# Fitting a nanobody to a methionine sulfoxide reductase

The site on this bacterial peptide-methionine (R)-S-oxide reductase posed a problem of mixed chemistry. Its loops and strands placed aromatic and sulfur-containing side chains, which favor burial, beside arginines and backbone groups, which need water or polar partners. The binder was a nanobody of 122 residues. All structures and binding effects described here came from computer prediction, not laboratory measurement.

Target sequence: MKKDKEYWKKNLDKMSYEVLRNAATEMPFSGKYNMFFDNGLYKCKGCGNVLFDSKSKFDSGCGWPSFDECIKGSIIYKEDNSLNRKRTEILCSNCDGHLGHVFDDGPTETGLRYCVNSASLNFKKD

Starting nanobody: DVQLVESGGGSVQAGGSLRLSCAASGRTFSIDIYAWFRQAPGKEREFVVAIERDGSRTSYADSVKGRFTISVDNAKDTVYLQMNSLKPEDTAVYYCAAIQLTPDGMGTTPYWGLGTQVTVSS

Modelled complex:
Amino acid sequence: MKKDKEYWKKNLDKMSYEVLRNAATEMPFSGKYNMFFDNGLYKCKGCGNVLFDSKSKFDSGCGWPSFDECIKGSIIYKEDNSLNRKRTEILCSNCDGHLGHVFDDGPTETGLRYCVNSASLNFKKD
Amino acid sequence: DVQLVESGGGSVQAGGSLRLSCAASGRTFSIDIYAWFRQAPGKEREFVVAIERDGSRTSYADSVKGRFTISVDNAKDTVYLQMNSLKPEDTAVYYCAAIQLTPDGMGTTPYWGLGTQVTVSS
Repeated sequence: MKKDKEYWKKNLDKMSYEVLRNAATEMPFSGKYNMFFDNGLYKCKGCGNVLFDSKSKFDSGCGWPSFDECIKGSIIYKEDNSLNRKRTEILCSNCDGHLGHVFDDGPTETGLRYCVNSASLNFKKD
Repeated sequence: DVQLVESGGGSVQAGGSLRLSCAASGRTFSIDIYAWFRQAPGKEREFVVAIERDGSRTSYADSVKGRFTISVDNAKDTVYLQMNSLKPEDTAVYYCAAIQLTPDGMGTTPYWGLGTQVTVSS
């Protein structure tokens, strides 16, 4: 999905625009999905692509929504060395919107922690 | 190591005001974010407000927007919470938190103070 800058500014609130299009990070503990565990699906707030199932969500204690796996094919991975540390950026596969990062320090069987900004997500209840 | 000591709690009538202080000591230069949380009896600890140490961004819980104001005085390593128009539902132990962000995970747990009681009577 390819849209210009004015489309995103018109269709997204300021925080979601800054996260999805400019790779901003919301303050920890401030996001509405941080301590939210209802059953359903998490979609990209920019384009509606289904990214995560609530069954994969867990409380990481880190201040951002955390998932131990994604919907197959929904995420693009991009290496990020910007803080003198190896991090893997995660993007929506449909609109290239920035979501957050994935780490290999997860506590469940997958070993993964997708650390995602609430401002990049819309929740759809079952 | 960071240590946090809250003060300024007390009892007020509904509609009143209180100002909480949180004095940080130790490795305070490593703190990126100060926050206030609160916990009412029988409830989970809940987020109230956070501020970046340089004051550039703040985030407030919806329940306190327009009534509470956070500020930081980095010369004194002290964060403040001005609480106006207090309601009985604001009654809780208020905890100061200091959050250190790391590049490799954003995964550090907060440093916590011991808390200060706020009681708002009708």

Residues are numbered sequentially along each chain, not by an antibody scheme. Each trial mutated the incumbent, the best design up to that point.

Initially, binder Ile33 in CDR1 lay against target Met27 and Pro28, while framework Phe37 and Phe47 joined CDR3 Ile99 and Pro110 around target Phe29. Binder Asp104, also in CDR3, formed a salt bridge with target Arg85.

## Trial 1: S59T

Binder Ser59, in CDR2, grazed target Met27 and Ser30. Had S59T been adopted, the target would have been held more weakly, by the prediction. No reliable pose emerged. Threonine's extra methyl group may have crowded this margin, though such light contacts explained little.

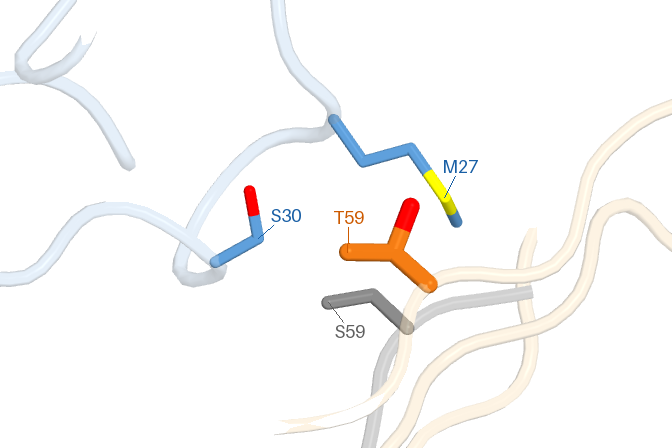
The S59T site near target Met27 and Ser30, with the old side chain gray, the new one orange and target residues blue. Only one of the repeated predictions is pictured each time, with dashes for its possible hydrogen bonds; the description keeps to bonds found in a majority of the models.

## Trial 2: I51P+L101F+P110A

Binder Ile51 in CDR2 brushed target Met27. In CDR3, Leu101 lightly touched target Pro28 and Trp64, and Pro110 rested on target Phe29. The binding forecast for the combination was a large loss, and the complex could not be modelled with confidence. Proline removes a backbone hydrogen-bond donor, phenylalanine adds bulk and alanine offers less packing surface, but no single mutation could be blamed.

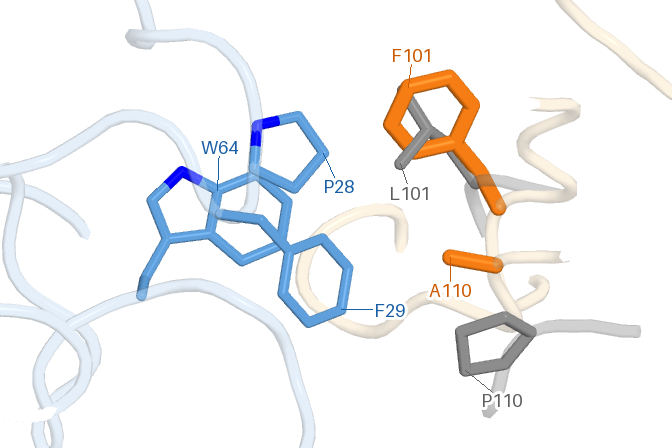
L101F+P110A with target Pro28, Phe29 and Trp64.

## Trial 3: R57V

Binder Arg57, in CDR2, hydrogen-bonded to the backbone of target Thr25 and lay along target Met27. Set against the incumbent, the R57V variant was predicted to bind more weakly. Its placement was uncertain. Valine has neither arginine's reach nor its side-chain donors, so it probably could not do both jobs.

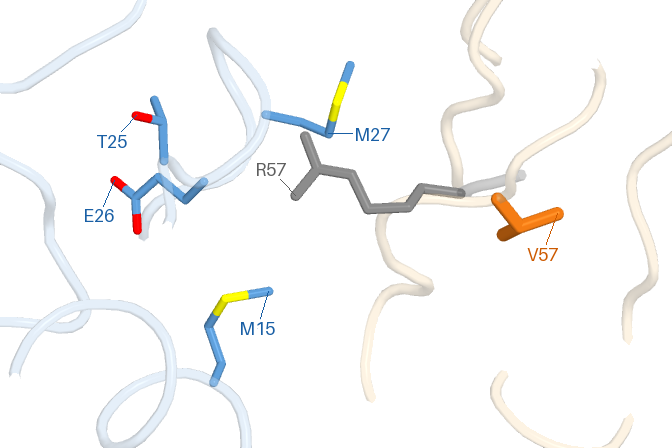
R57V with target Thr25, Glu26 and Met27.

## Trial 4: T58Y

Binder Thr58, in CDR2, made only glancing contact with target Met27. The binder bearing T58Y was computed to engage the target more tightly than the incumbent, and replaced it.

The tyrosine itself still hardly met Met27. In CDR3, however, the backbone of binder Met106 gained a hydrogen bond to target Arg113, and binder Thr108 settled on target Pro28 and Phe29. Binder Met106 left target Trp64, and binder Pro110 left target Phe29. The benefit therefore seemed indirect.

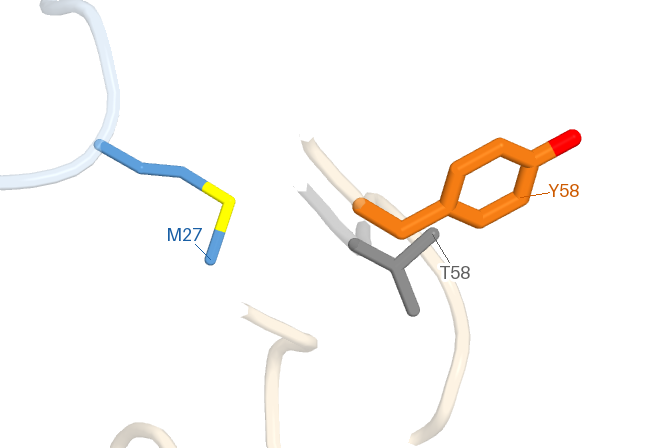
T58Y beside target Met27.

## Trial 5: T108I

Binder Thr108 packed against target Pro28, Phe29, Cys62 and Trp64, and hydrogen-bonded to the Cys62 backbone. T108I left the binder's predicted affinity about the same and was not kept.

Isoleucine lost the hydrogen bond and the Pro28 contact but retained the rest. Binder Glu52 and Met106 gained packing on target Met27 and Trp64, respectively, while binder Phe47 left target Ser30. The gains and losses may have cancelled.

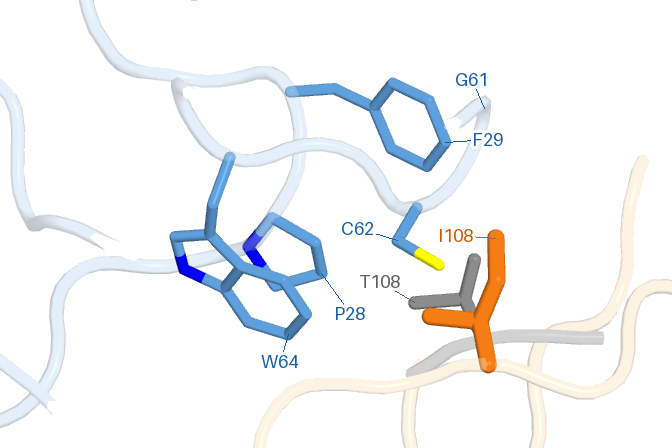
T108I among target Pro28, Phe29, Cys62 and Trp64.

## Trial 6: R57L+P103F+D104I

Binder Arg57 still bridged target Thr25 and Met27. In CDR3, Pro103 skimmed target Leu83, and Asp104 paired with target Arg85. In this variant, the modelled hold on the target was far weaker, with no trustworthy pose. Nonpolar replacements removed both a hydrogen bond and a salt bridge. The result agreed with R57V, although it did not isolate position 57.

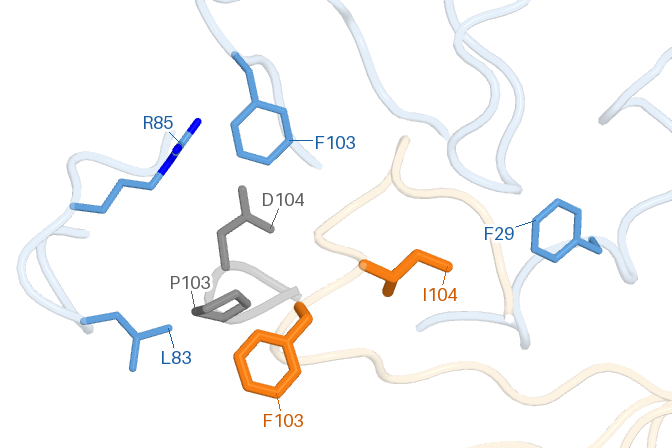
P103F+D104I near target Leu83, Arg85 and Phe103, with the variant laid onto the earlier design's pose.

## Trial 7: M106F

Binder Met106 packed against target Phe103 and Cys115, its backbone bonded to target Arg113. With M106F adopted, the target would have been held less tightly in the model, so methionine stayed.

The ring lay against target Cys62 and Arg113 instead. Binder Asp104 and Gly107 gained backbone hydrogen bonds, but binder Arg57 lost its packing on target Met27, as did binder Thr108 on target Pro28 and Phe29. A rigid ring apparently could not follow methionine's flexible path.

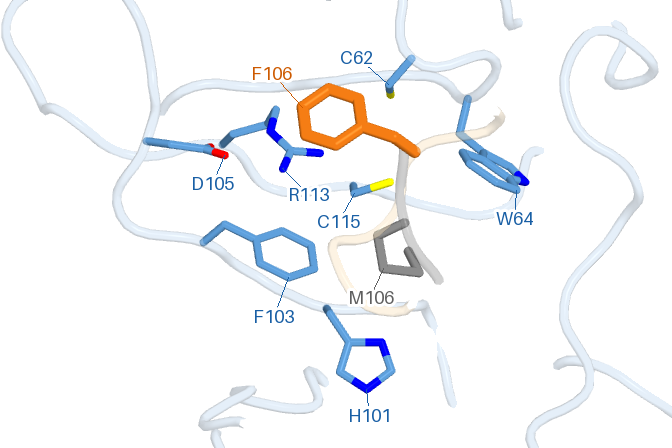
M106F with target Cys62, Phe103, Arg113 and Cys115.

## Trial 8: P110L

Binder Pro110, in CDR3, now had no persistent contact with the target. The computed verdict on P110L was a gain in binding, and the variant became the incumbent.

Leucine reached target Phe29, although binder Thr108 lost its contact with that ring. Binder Asp104 gained packing on target Phe103, and binder Met106 regained target Trp64. The longer hydrophobic side chain plausibly covered Phe29 better than proline could.

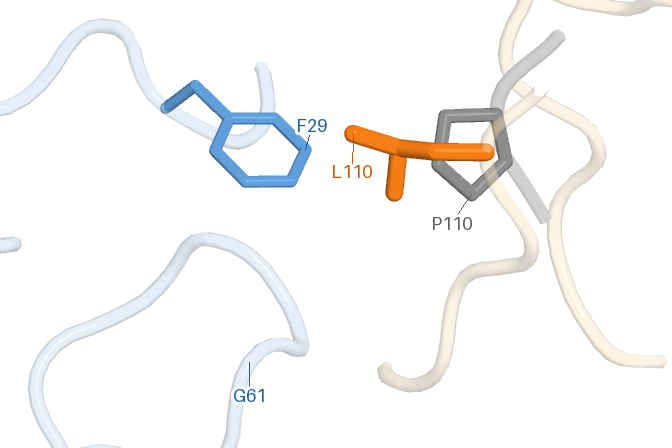
P110L with target Phe29 and Gly61.

## Trial 9: E52F+M106W+T108K

Binder Glu52, in CDR2, grazed target Met27. Binder Met106 contacted target Trp64, Phe103, Cys115 and Arg113, while binder Thr108 touched target Pro28 and Trp64 and bonded to the Cys62 backbone. Compared with the incumbent, the variant was expected to bind far more weakly. It had no dependable pose. Tryptophan's bulk or lysine's charge could have disturbed this largely nonpolar patch, but neither was tested apart from E52F.

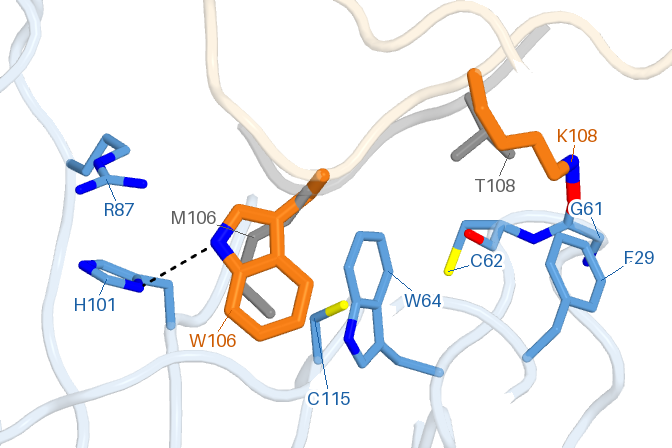
M106W+T108K with target Phe29, Cys62, Trp64 and Cys115.

## Trial 10: D104M

Binder Asp104 now packed on target Phe103 and hydrogen-bonded through its backbone to target Arg87. The binder bearing D104M engaged the target about as tightly as the incumbent in the prediction, and was set aside.

Methionine kept both interactions and lay along target Arg85, while binder Met106 added contacts with target Thr25 and Gly100. The earlier salt bridge was already absent, which may explain why the negative charge was dispensable.

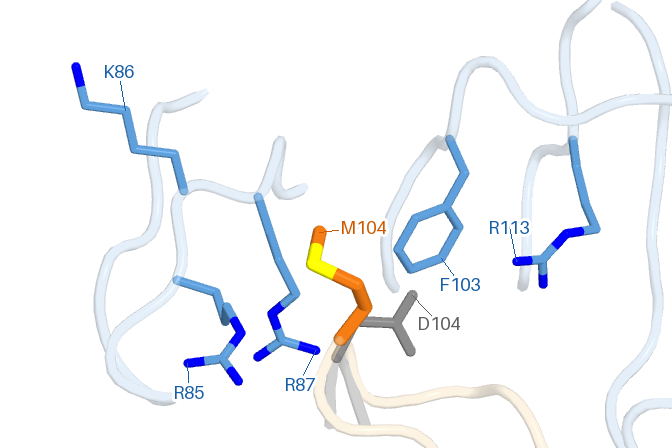
D104M with target Arg85, Arg87 and Phe103.

## Trial 11: G107W

Binder Gly107, in CDR3, lightly touched target Cys62 and Trp64. G107W sharply decreased the predicted affinity and was rejected.

Tryptophan packed on target Cys62, but binder Asp104 lost target Phe103. This modest exchange hardly explained so large an effect. With these particular neighbors, the loop may have struggled to accommodate a bulky residue in place of glycine.

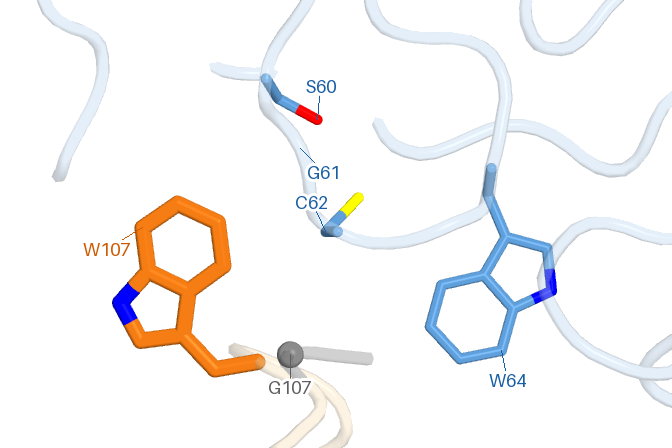
G107W with target Gly61, Cys62 and Trp64.

## Trial 12: P103R

Binder Pro103 now rested against target Arg85. In the P103R variant, the computed hold on the target was essentially unchanged, so proline remained. Arginine preserved the packing while bringing two positive charges close together. Surrounding water may have softened their repulsion.

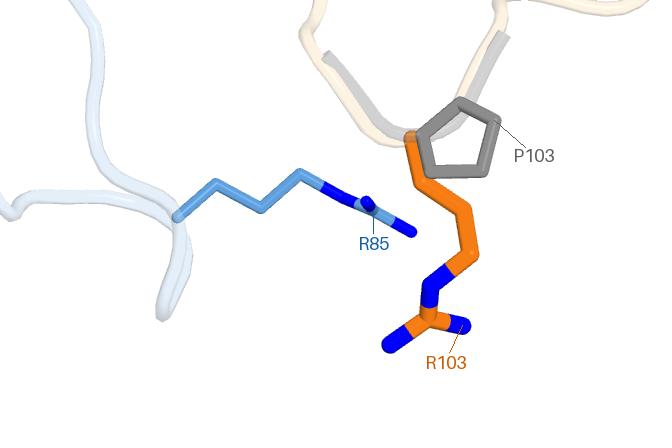
P103R beside target Arg85.

## Trial 13: M106I

Binder Met106 lay against target Trp64, Phe103 and Cys115, with its backbone bonded to target Arg113. Adopting M106I would have loosened the predicted grip, and the incumbent stood.

Isoleucine retained Phe103 and the backbone bond but lost Trp64 and Cys115. Binder Asp104 also slipped off target Phe103. Together with M106F, this suggested that the pocket needed a long, unbranched chain, and that hydrophobicity alone was insufficient.

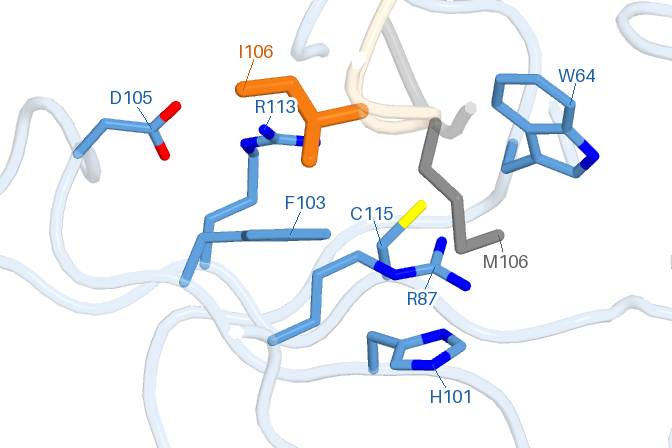
M106I with target Trp64, Phe103, Arg113 and Cys115.

## Trial 14: I99G+G105P+L110D

In CDR3, binder Ile99 and Leu110 both packed on target Phe29, while Gly105 brushed target Trp64 and Leu83. The binding prediction for the set was a large loss.

The pose shifted, and neither Gly99 nor Asp110 packed on Phe29. Binder Pro105 only skimmed the target, while binder Asp110 and Gln100 formed a salt bridge and a hydrogen bond, respectively, with target Arg85. Binder Asp104 lost target Arg87, and binder Met106 lost target Trp64. The new polar contacts apparently could not repay the lost packing, though proline's rigidity might also have contributed.

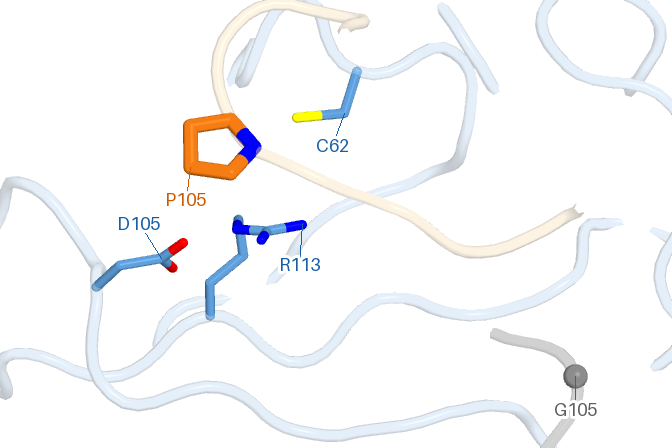
G105P near target Cys62, Asp105 and Arg113, with the old binder laid onto the new pose.

## Trial 15: S59N

Binder Ser59 still sat at the fringe of target Met27 and Ser30. Against the incumbent, the S59N variant was modelled as the weaker binder and was dropped.

Asparagine packed on target Ser30, and binder Ala50, Ile99 and Thr108 gained contacts with target Met27, Pro28 and Phe29, respectively. These additions did not explain the decline. As with threonine, a residue larger than serine may have fitted poorly.

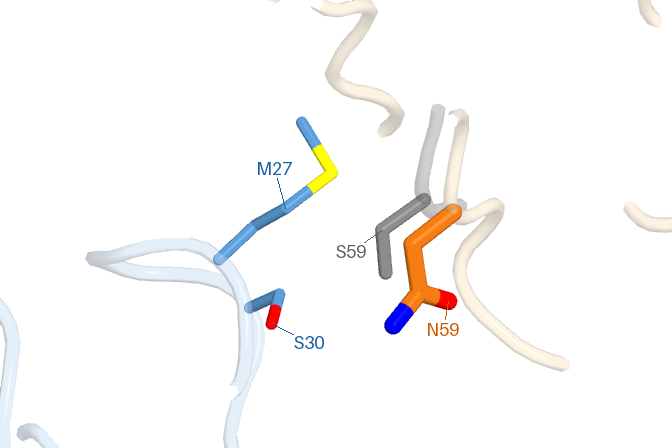
S59N with target Met27 and Ser30.

## Trial 16: D104M+G105Q+G107W

Binder Asp104 contacted target Arg87 and Phe103. Binder Gly105 grazed target Trp64 and Leu83, and binder Gly107 grazed target Cys62 and Trp64. The binder bearing all three mutations was predicted to engage the target more tightly, and became the incumbent.

Binder Met104 packed on target Arg85, the backbone of binder Gln105 bonded to target Arg113, and binder Trp107 lay on target Cys62 while hydrogen-bonding to target Asp105. The backbone of binder Pro103 took over the bond to target Arg87, and binder Thr108 regained target Phe29.

Alone, D104M had been neutral and G107W strongly unfavorable. The altered loop may have positioned the indole to find a polar partner, but G105Q was never tested alone, so the credit belonged to the combination.

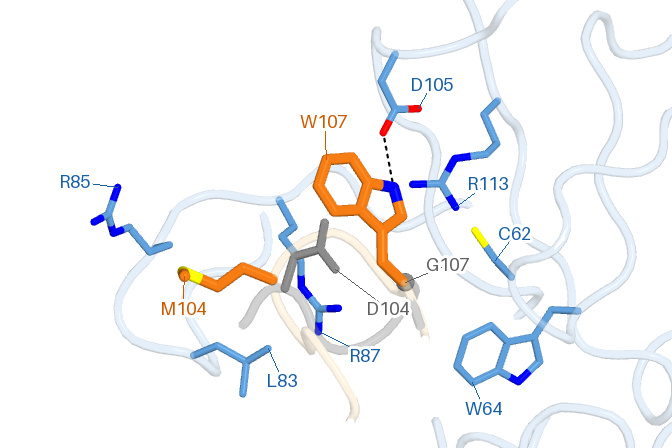
D104M+G107W with target Cys62, Arg85, Arg87, Asp105 and Arg113.

## Trial 17: P103A

Binder Pro103 hydrogen-bonded through its backbone to target Arg87. P103A did not appreciably alter the computed affinity and was not adopted. Alanine kept the bond. Like P103R, this suggested that the side chain here mattered little.

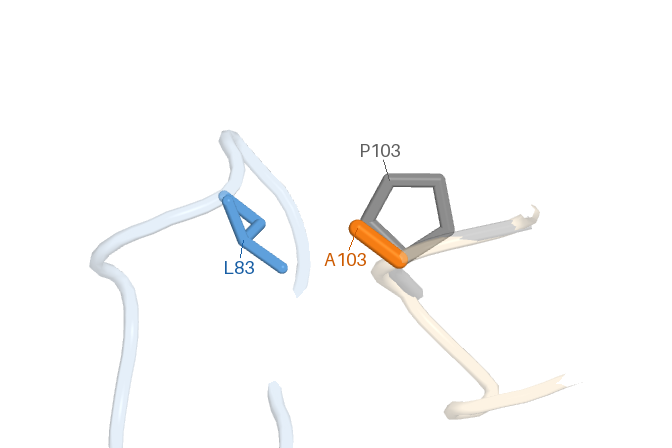
P103A near target Leu83.

## The resulting design

The best design came from trial 16 and carried T58Y+D104M+G105Q+G107W+P110L. It had a confidently modelled interface and was predicted to bind far better than the starting nanobody.

Final sequence: DVQLVESGGGSVQAGGSLRLSCAASGRTFSIDIYAWFRQAPGKEREFVVAIERDGSRYSYADSVKGRFTISVDNAKDTVYLQMNSLKPEDTAVYYCAAIQLTPMQMWTTLYWGLGTQVTVSS

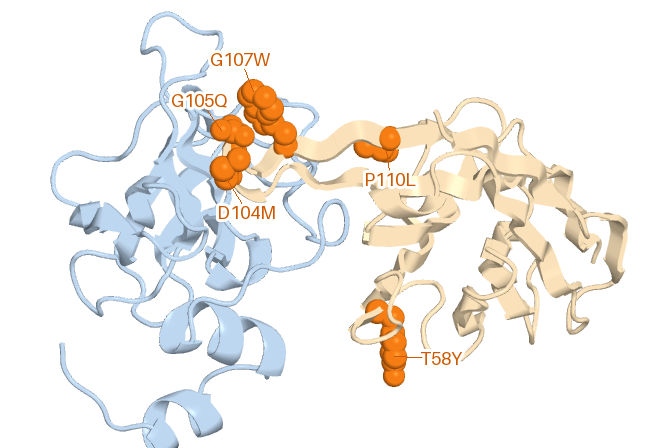
The final complex, with the target pale blue, the binder pale orange and side chains that differ from the start as orange spheres.

## What the predictions favored

The predictions favored hydrophobic cover for target Phe29, supplied by binder Phe37, Phe47, Ile99 and Leu110, with binder Ile33 on target Met27 and Pro28. Binder position 106 preferred flexible methionine, which reached target Trp64, His101, Phe103 and Cys115. Small, branched threonine or isoleucine suited binder position 108.

Around this core, the models favored binder Arg57 for its reach to the target Thr25 backbone, serine at binder position 59 and, apparently indirectly, tyrosine at 58. Target Arg87 and Arg113 were engaged by the CDR3 backbone, without acidic side chains, and binder position 103 tolerated varied residues. Binder Trp107 was favored only alongside Met104 and Gln105.

The changes to avoid, by these predictions, were a short nonpolar residue at binder position 57, enlargement at 59, rings or branching at 106, tryptophan at 107 on its own and, less certainly, trading the packing around target Phe29 for charge.